# Substitutions in a minibinder designed against an Aliivibrio EAL domain-containing protein

The target was an EAL domain-containing protein from Aliivibrio, possibly represented here by a single domain. Its site combined helices and loops, with charged residues flanking a hydrophobic surface.

Target sequence: MSKYTYKVNKIYSSSGKVLAYDLLVILNNLEVVDFSYLSDMEFKTILIEQIEYLSTFRECLISININLMLLKLDWFNSEYLPILEALKTENDLMVSLKFIGEDTLFVARYDFEILNLKTKGFQIWMGDFGHKETNLGFIKKVKTFDVIKLSQTFVEEMFQFNQSLLSDVIKALRAQNITLIVSGINNELMLDFVSKHYCFGIGNYYS

Starting sequence of the 69-residue binder: NKAEDEKKAYNKAYDKTQAALEQEIEDLNNADGGDLEKIADIEEDFELAIIDIKVELFFDLLDIERRAQ

All structures and effects on binding were computed, so they are plausible estimates rather than measurements.

The binder initially engaged the site through its second helix. At one end, its Asp41, Glu44 and Asp45 formed salt bridges with target Lys140. Midway, its Leu48, Ile51 and Asp52 lay against target Leu136. Farther along, its Phe58 and Phe59 covered the target surface around Phe154, Met158 and Phe161, and its Arg66 paired with target Glu157. This sequence served as the first lead, and every substitution below refers to the binder.

## Design 1: Asp41Glu + Phe58Arg + Phe59Tyr

Asp41Glu + Phe58Arg + Phe59Tyr was predicted to impair binding. Glu41 lost the salt bridge to target Lys140, while Arg58 and Tyr59 only grazed the region that the phenylalanines had covered. A charged arginine probably suited that largely hydrophobic patch poorly, although its effect was not isolated.

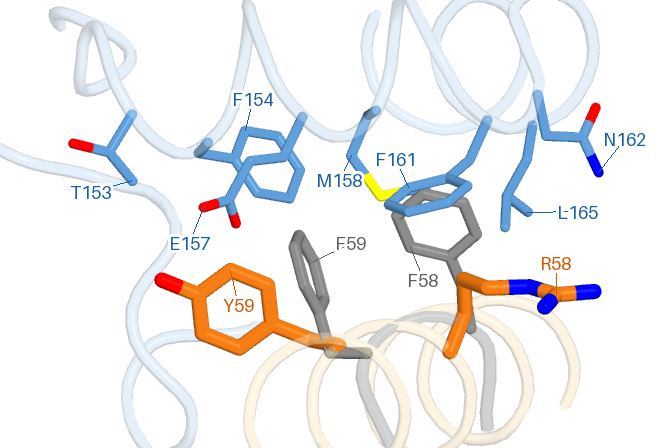
Phe58Arg and Phe59Tyr (old side chains gray, new orange) beside target Phe154, Glu157, Met158 and Phe161 (blue). In every panel, a dashed line is a polar contact in that particular model; the text goes by what most predictions agree on, which may be fewer bonds.

## Design 2: Leu21Tyr + Leu48Tyr

Edited by Leu21Tyr + Leu48Tyr, the binder was expected to bind more strongly, and this design became the current lead. Tyr48 kept the leucine's contacts with target Leu136 and Lys140 and added hydrogen bonds to target Gln176 and the Ala172 backbone. This longer, polar reach may have helped, but Tyr21, which made no persistent target contact, could also have contributed.

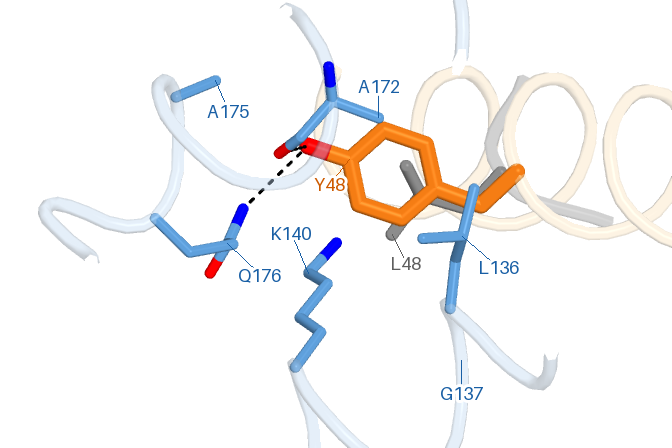
Leu48Tyr with target Leu136, Lys140, Ala172 and Gln176.

## Design 3: Glu44Asp + Asp52Asn + Arg66Lys

When the binder took on Glu44Asp + Asp52Asn + Arg66Lys, the predicted result was a large loss of binding. The shorter Asp44 lost its bonds to target Lys140 and Gln176. Asn52 retained hydrogen bonds to target Thr134 and Leu136 but fitted less closely, and Lys66 still paired with target Glu157. Chemically conservative changes could thus be costly in combination.

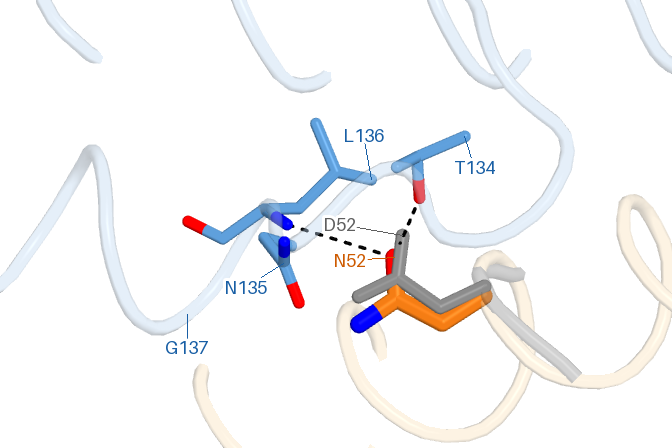
Asp52Asn with target Thr134, Asn135 and Leu136.

## Design 4: Asp41Glu + Ile51Arg + Phe59Tyr

Where Asp41Glu + Ile51Arg + Phe59Tyr was made, modelled affinity fell sharply. Glu41 again failed to hold target Lys140, suggesting that length mattered as well as charge. Arg51 lost target Val169 and brought a charge beside target Leu136, while Tyr59 exchanged target Glu157 and Met158 for His131.

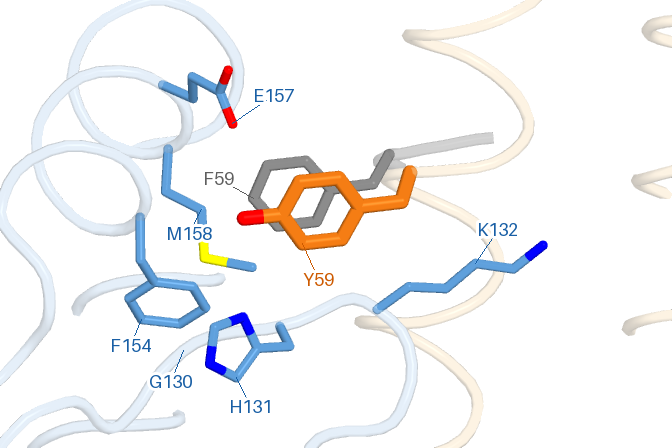
Phe59Tyr with target His131, Lys132, Phe154 and Glu157.

## Design 5: Tyr48Leu + Lys54Arg + Phe59Tyr

With Tyr48Leu + Lys54Arg + Phe59Tyr, the complex was predicted to be about as stable as before, and the current lead was kept. Leu48 gave up the hydrogen bonds to target Ala172 and Gln176. In possible compensation, Arg54 formed a salt bridge with target Asp168, and Tyr59 hydrogen-bonded to target Glu157.

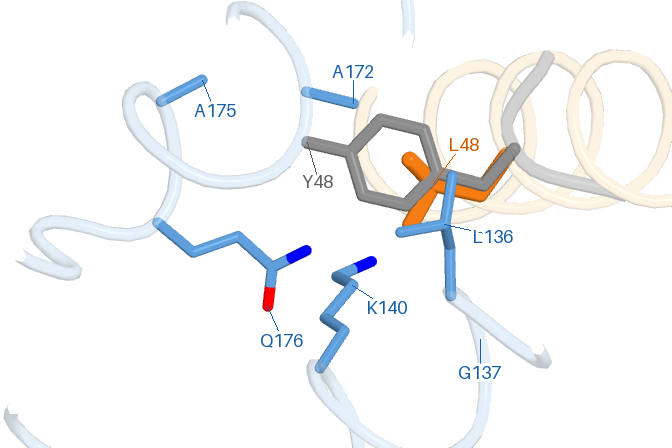
Tyr48Leu with target Leu136, Lys140, Ala172 and Gln176.

## Design 6: Glu22Asp + Tyr48Leu + Arg67Lys

Weaker binding was computed for Glu22Asp + Tyr48Leu + Arg67Lys. Binder positions 22 and 67 lay outside the interface. Leu48 again gave up target Ala172 and Gln176, this time with no new contacts to offset the loss, which plausibly explained the decline.

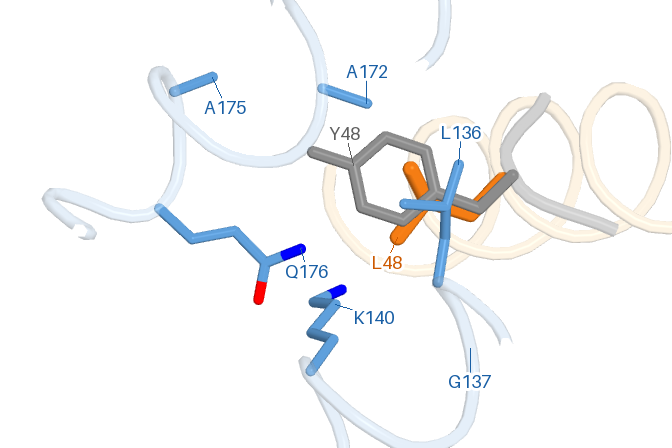
Tyr48Leu beside target Leu136, Ala172 and Gln176.

## Design 7: Glu44His + Phe58Thr

Glu44His + Phe58Thr was predicted to impair binding severely. His44 lost the salt bridge to target Lys140. The small Thr58 reached only target Met158, whereas the ring had also met Glu157, Phe161 and Asn162. Either end of the interface could have accounted for the result.

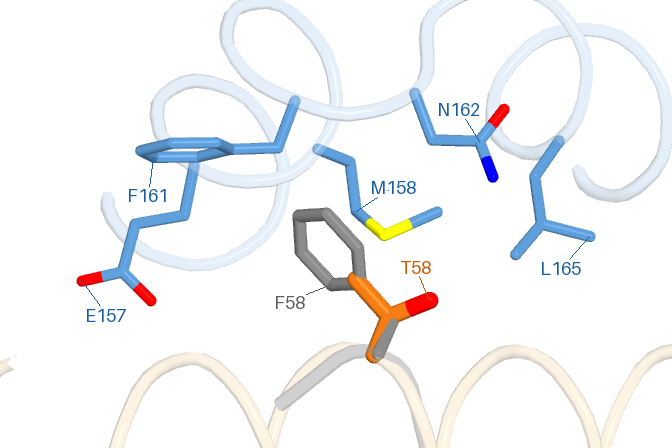
Phe58Thr with target Glu157, Met158, Phe161 and Asn162.

## Design 8: Asp52Val + Phe59Ile

Edited by Asp52Val + Phe59Ile, the binder was expected to bind far less strongly. It could not be placed reliably on the target, so its new contacts were unknown. Valine's side chain, however, could not have reproduced the hydrogen bonds from Asp52 to target Thr134 and Leu136, and isoleucine removed the ring beside target Phe154.

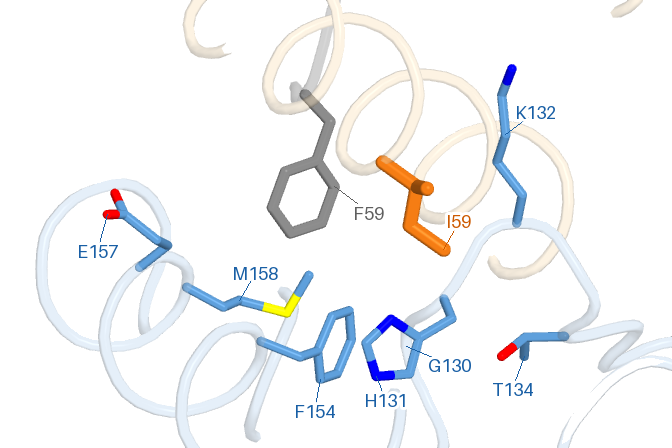
Phe59Ile with target Lys132, Phe154, Glu157 and Met158.

## Design 9: Asn1Ser + Lys54Arg

When the binder took on Asn1Ser + Lys54Arg, predicted binding was essentially unchanged, and neither substitution was kept. Binder position 1 stayed outside the interface. Arg54 remained against target Leu165 and added a salt bridge to target Asp168, perhaps too exposed to water to contribute much.

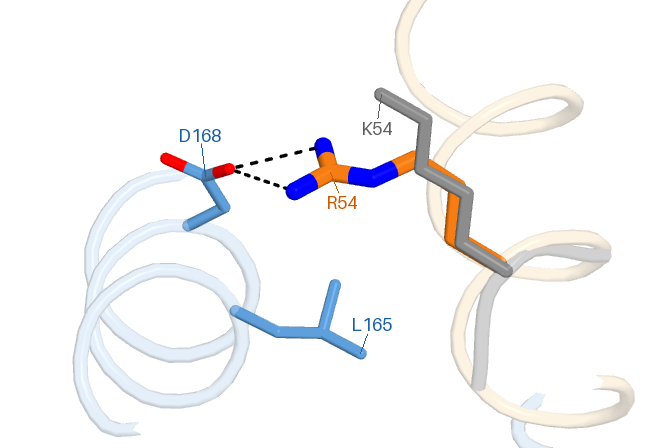
Lys54Arg with target Leu165 and Asp168.

## Design 10: Glu24Ala + Tyr48Leu + Phe59Tyr

Where Glu24Ala + Tyr48Leu + Phe59Tyr was made, modelled affinity climbed, and this design became the current lead. Tyr59 stayed against target Lys132 and Phe154 and hydrogen-bonded to target Glu157, while binder Asp60 paired with target Lys132. Leu48 lacked the tyrosine's hydrogen bonds, and Ala24 made no lasting contact. Design 5 had shared Leu48 and Tyr59 without a gain, so Ala24 may have helped indirectly, perhaps by favoring the first helix.

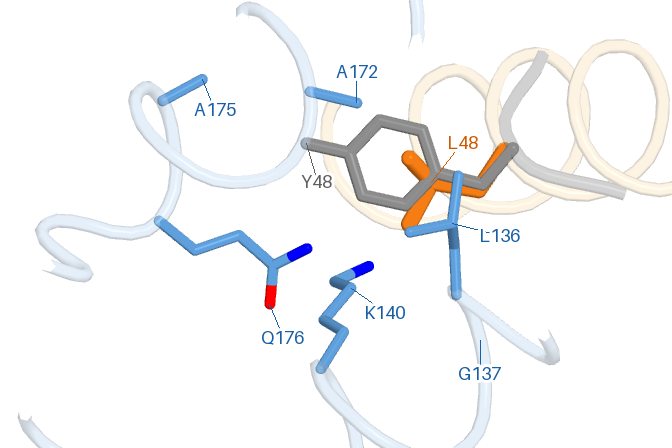
Tyr48Leu near target Leu136, Lys140 and Gln176.

## Design 11: Asn29Arg + Ile42Ala + Lys54Arg

With Asn29Arg + Ile42Ala + Lys54Arg, the complex was predicted to be less stable. The contacts did not explain this: Arg54 again paired with target Asp168, and the other positions lay off the interface. Shortening Ile42 might have loosened the binder's own fold.

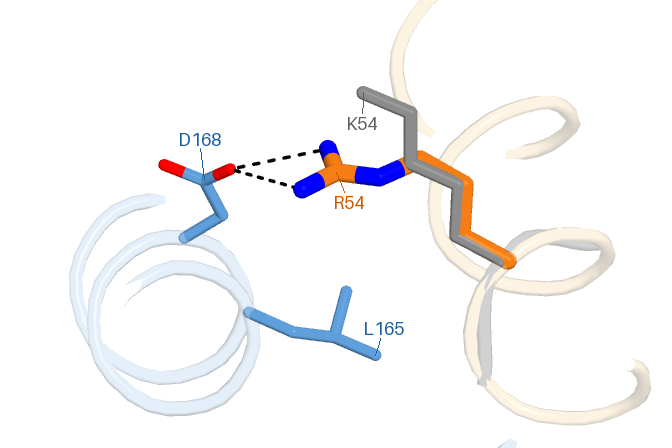
Lys54Arg beside target Leu165 and Asp168.

## Design 12: Tyr10Lys + Asp41Ser + Tyr59Phe

Much weaker binding was computed for Tyr10Lys + Asp41Ser + Tyr59Phe. The neutral Ser41 lost both the salt bridge and the hydrogen bond to target Lys140. Phe59 regained target Met158 but lacked the hydroxyl to bond with target Glu157. Any effect of Lys10, outside the interface, was presumably indirect.

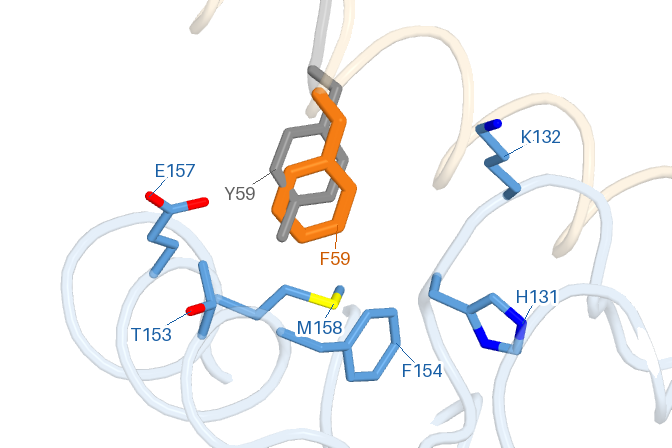
Tyr59Phe with target Lys132, Phe154, Glu157 and Met158.

## Design 13: Glu44Gln + Asp52Ser

Glu44Gln + Asp52Ser was predicted to impair binding. Gln44 turned to target Lys143 and Gln176, and the binder's whole acidic cluster lost its salt bridges to target Lys140. The shorter Ser52 only brushed the target loop, without the aspartate's hydrogen bonds.

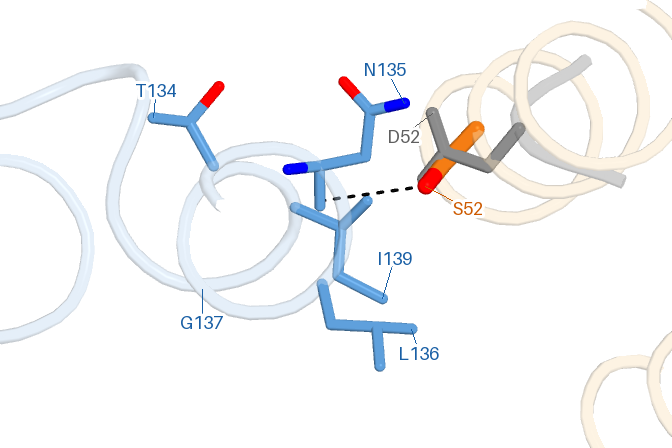
Asp52Ser with target Thr134, Asn135, Leu136 and Ile139.

## Design 14: Glu43Lys + Glu65Lys + Arg66Lys

Edited by Glu43Lys + Glu65Lys + Arg66Lys, the binder was expected to bind about as strongly, and the current lead stood. Lys66 preserved the salt bridge to target Glu157, Lys65 skimmed target Phe161, and Lys43 stayed clear. Binder Glu44 lost its salt bridge to target Lys140, which was perhaps tolerable because the neighboring aspartates kept theirs.

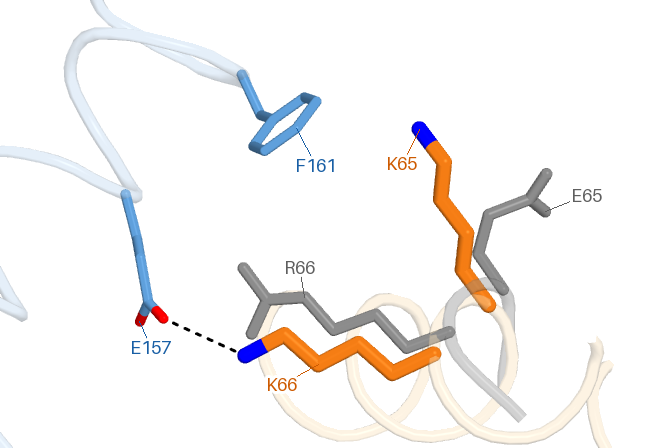
Arg66Lys and Glu65Lys with target Glu157 and Phe161.

## Design 15: Leu48Met + Phe58Met + Tyr59Ile

When the binder took on Leu48Met + Phe58Met + Tyr59Ile, no clear change in binding was predicted, and the set was not adopted. Met58 kept target Met158 and Asn162, Ile59 kept only target Lys132, and Met48 added target Gln176. Retained hydrophobic character, along with a new contact between binder Val55 and target Phe154, may have offset the missing rings.

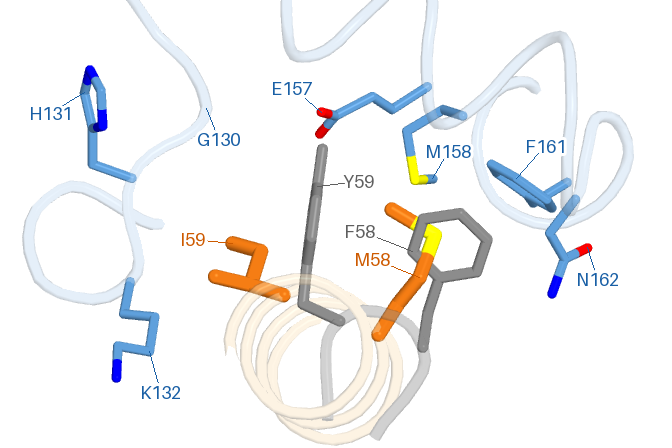
Phe58Met and Tyr59Ile with target Lys132, Glu157, Met158 and Asn162.

## Design 16: Glu44Lys + Asp52Ser + Arg66Glu

Where Glu44Lys + Asp52Ser + Arg66Glu was made, modelled affinity dropped steeply. The binder settled in a different position without its salt bridges to target Lys140 and Glu157, consistent with repulsion from the reversed charges. Ser52 touched target Leu136 but again formed no hydrogen bonds there.

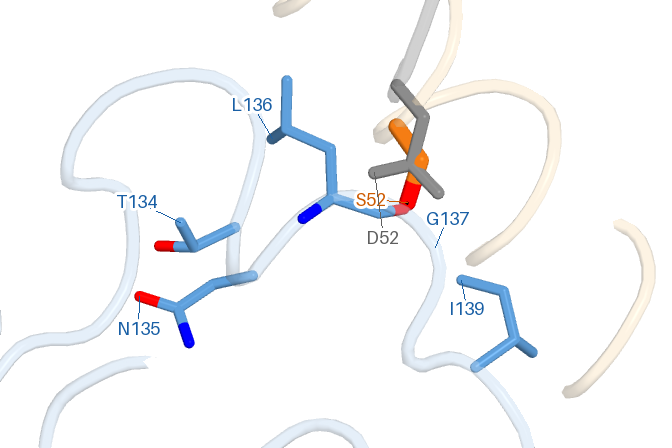
Asp52Ser beside target Thr134, Asn135 and Leu136.

## Design 17: Asp45Gln + Val55Tyr + Tyr59Asn

With Asp45Gln + Val55Tyr + Tyr59Asn, the complex was predicted to be far less stable. Binder positions 45 and 41 both lost their salt bridges to target Lys140, and Asn59 lost target Phe154 and Glu157. The bulky Tyr55 reached target Phe154, Met158 and the Gly130 backbone, apparently without making up the difference.

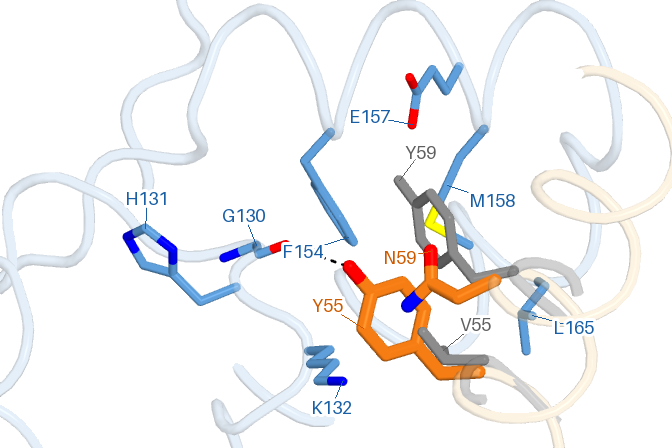
Val55Tyr and Tyr59Asn with target Gly130, Lys132, Phe154 and Met158.

## Design 18: Lys8Ala + Lys54Arg

Essentially unaltered binding was computed for Lys8Ala + Lys54Arg, and the current lead was retained. Binder position 8 lay outside the interface, and the salt bridge from Arg54 to target Asp168 once more brought no evident benefit.

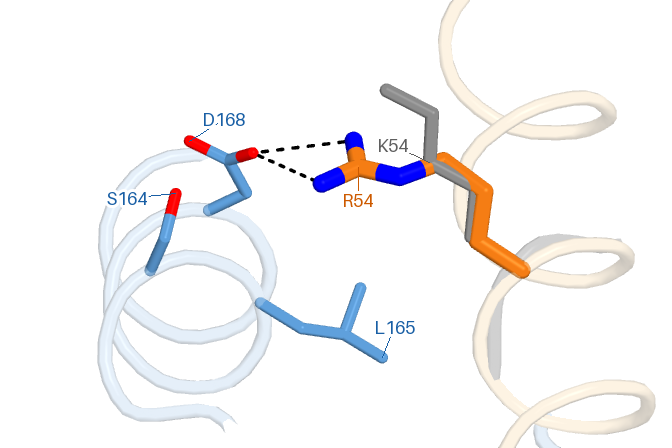
Lys54Arg with target Ser164, Leu165 and Asp168.

## The final design and the target's preferences

Design 10 was the best overall and was predicted to bind far better than the starting binder. It carried Leu21Tyr + Glu24Ala + Phe59Tyr, with position 48 returned to leucine.

Final sequence: NKAEDEKKAYNKAYDKTQAAYEQAIEDLNNADGGDLEKIADIEEDFELAIIDIKVELFYDLLDIERRAQ

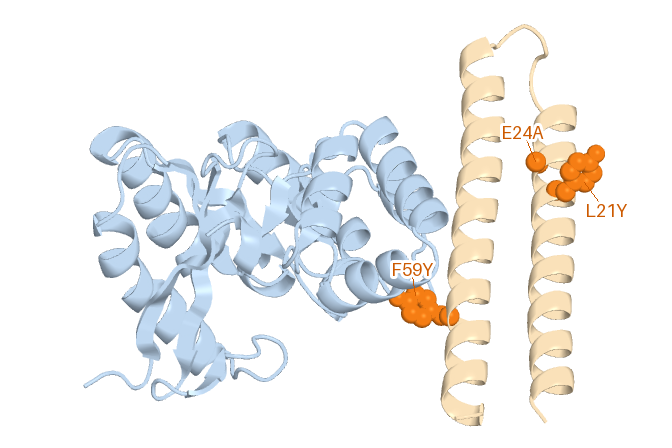
The final complex, with the target pale blue, the binder pale orange and the side chains that differ from the start as orange spheres.

The predictions favored a helix with a hydrophobic face and complementary charges at its ends, although grouped substitutions left individual roles inferred. Binder Asp41, Glu44 and Asp45 supplied acids for target Lys140, and arginine or lysine at position 66 answered target Glu157. Between them, binder Asp52 hydrogen-bonded to the target loop at Thr134 and the Leu136 backbone.

On the binder's hydrophobic face, the predictions supported leucine, tyrosine or methionine at 48, the original Ile51 and Val55, and phenylalanine or methionine at 58. Tyr59 combined ring contacts with a hydrogen bond, though phenylalanine and isoleucine were accommodated in some combinations. They argued against resizing, neutralizing or reversing the acids around target Lys140, replacing binder Asp52, placing arginine at 51 or 58, or using small polar residues at 58 or 59.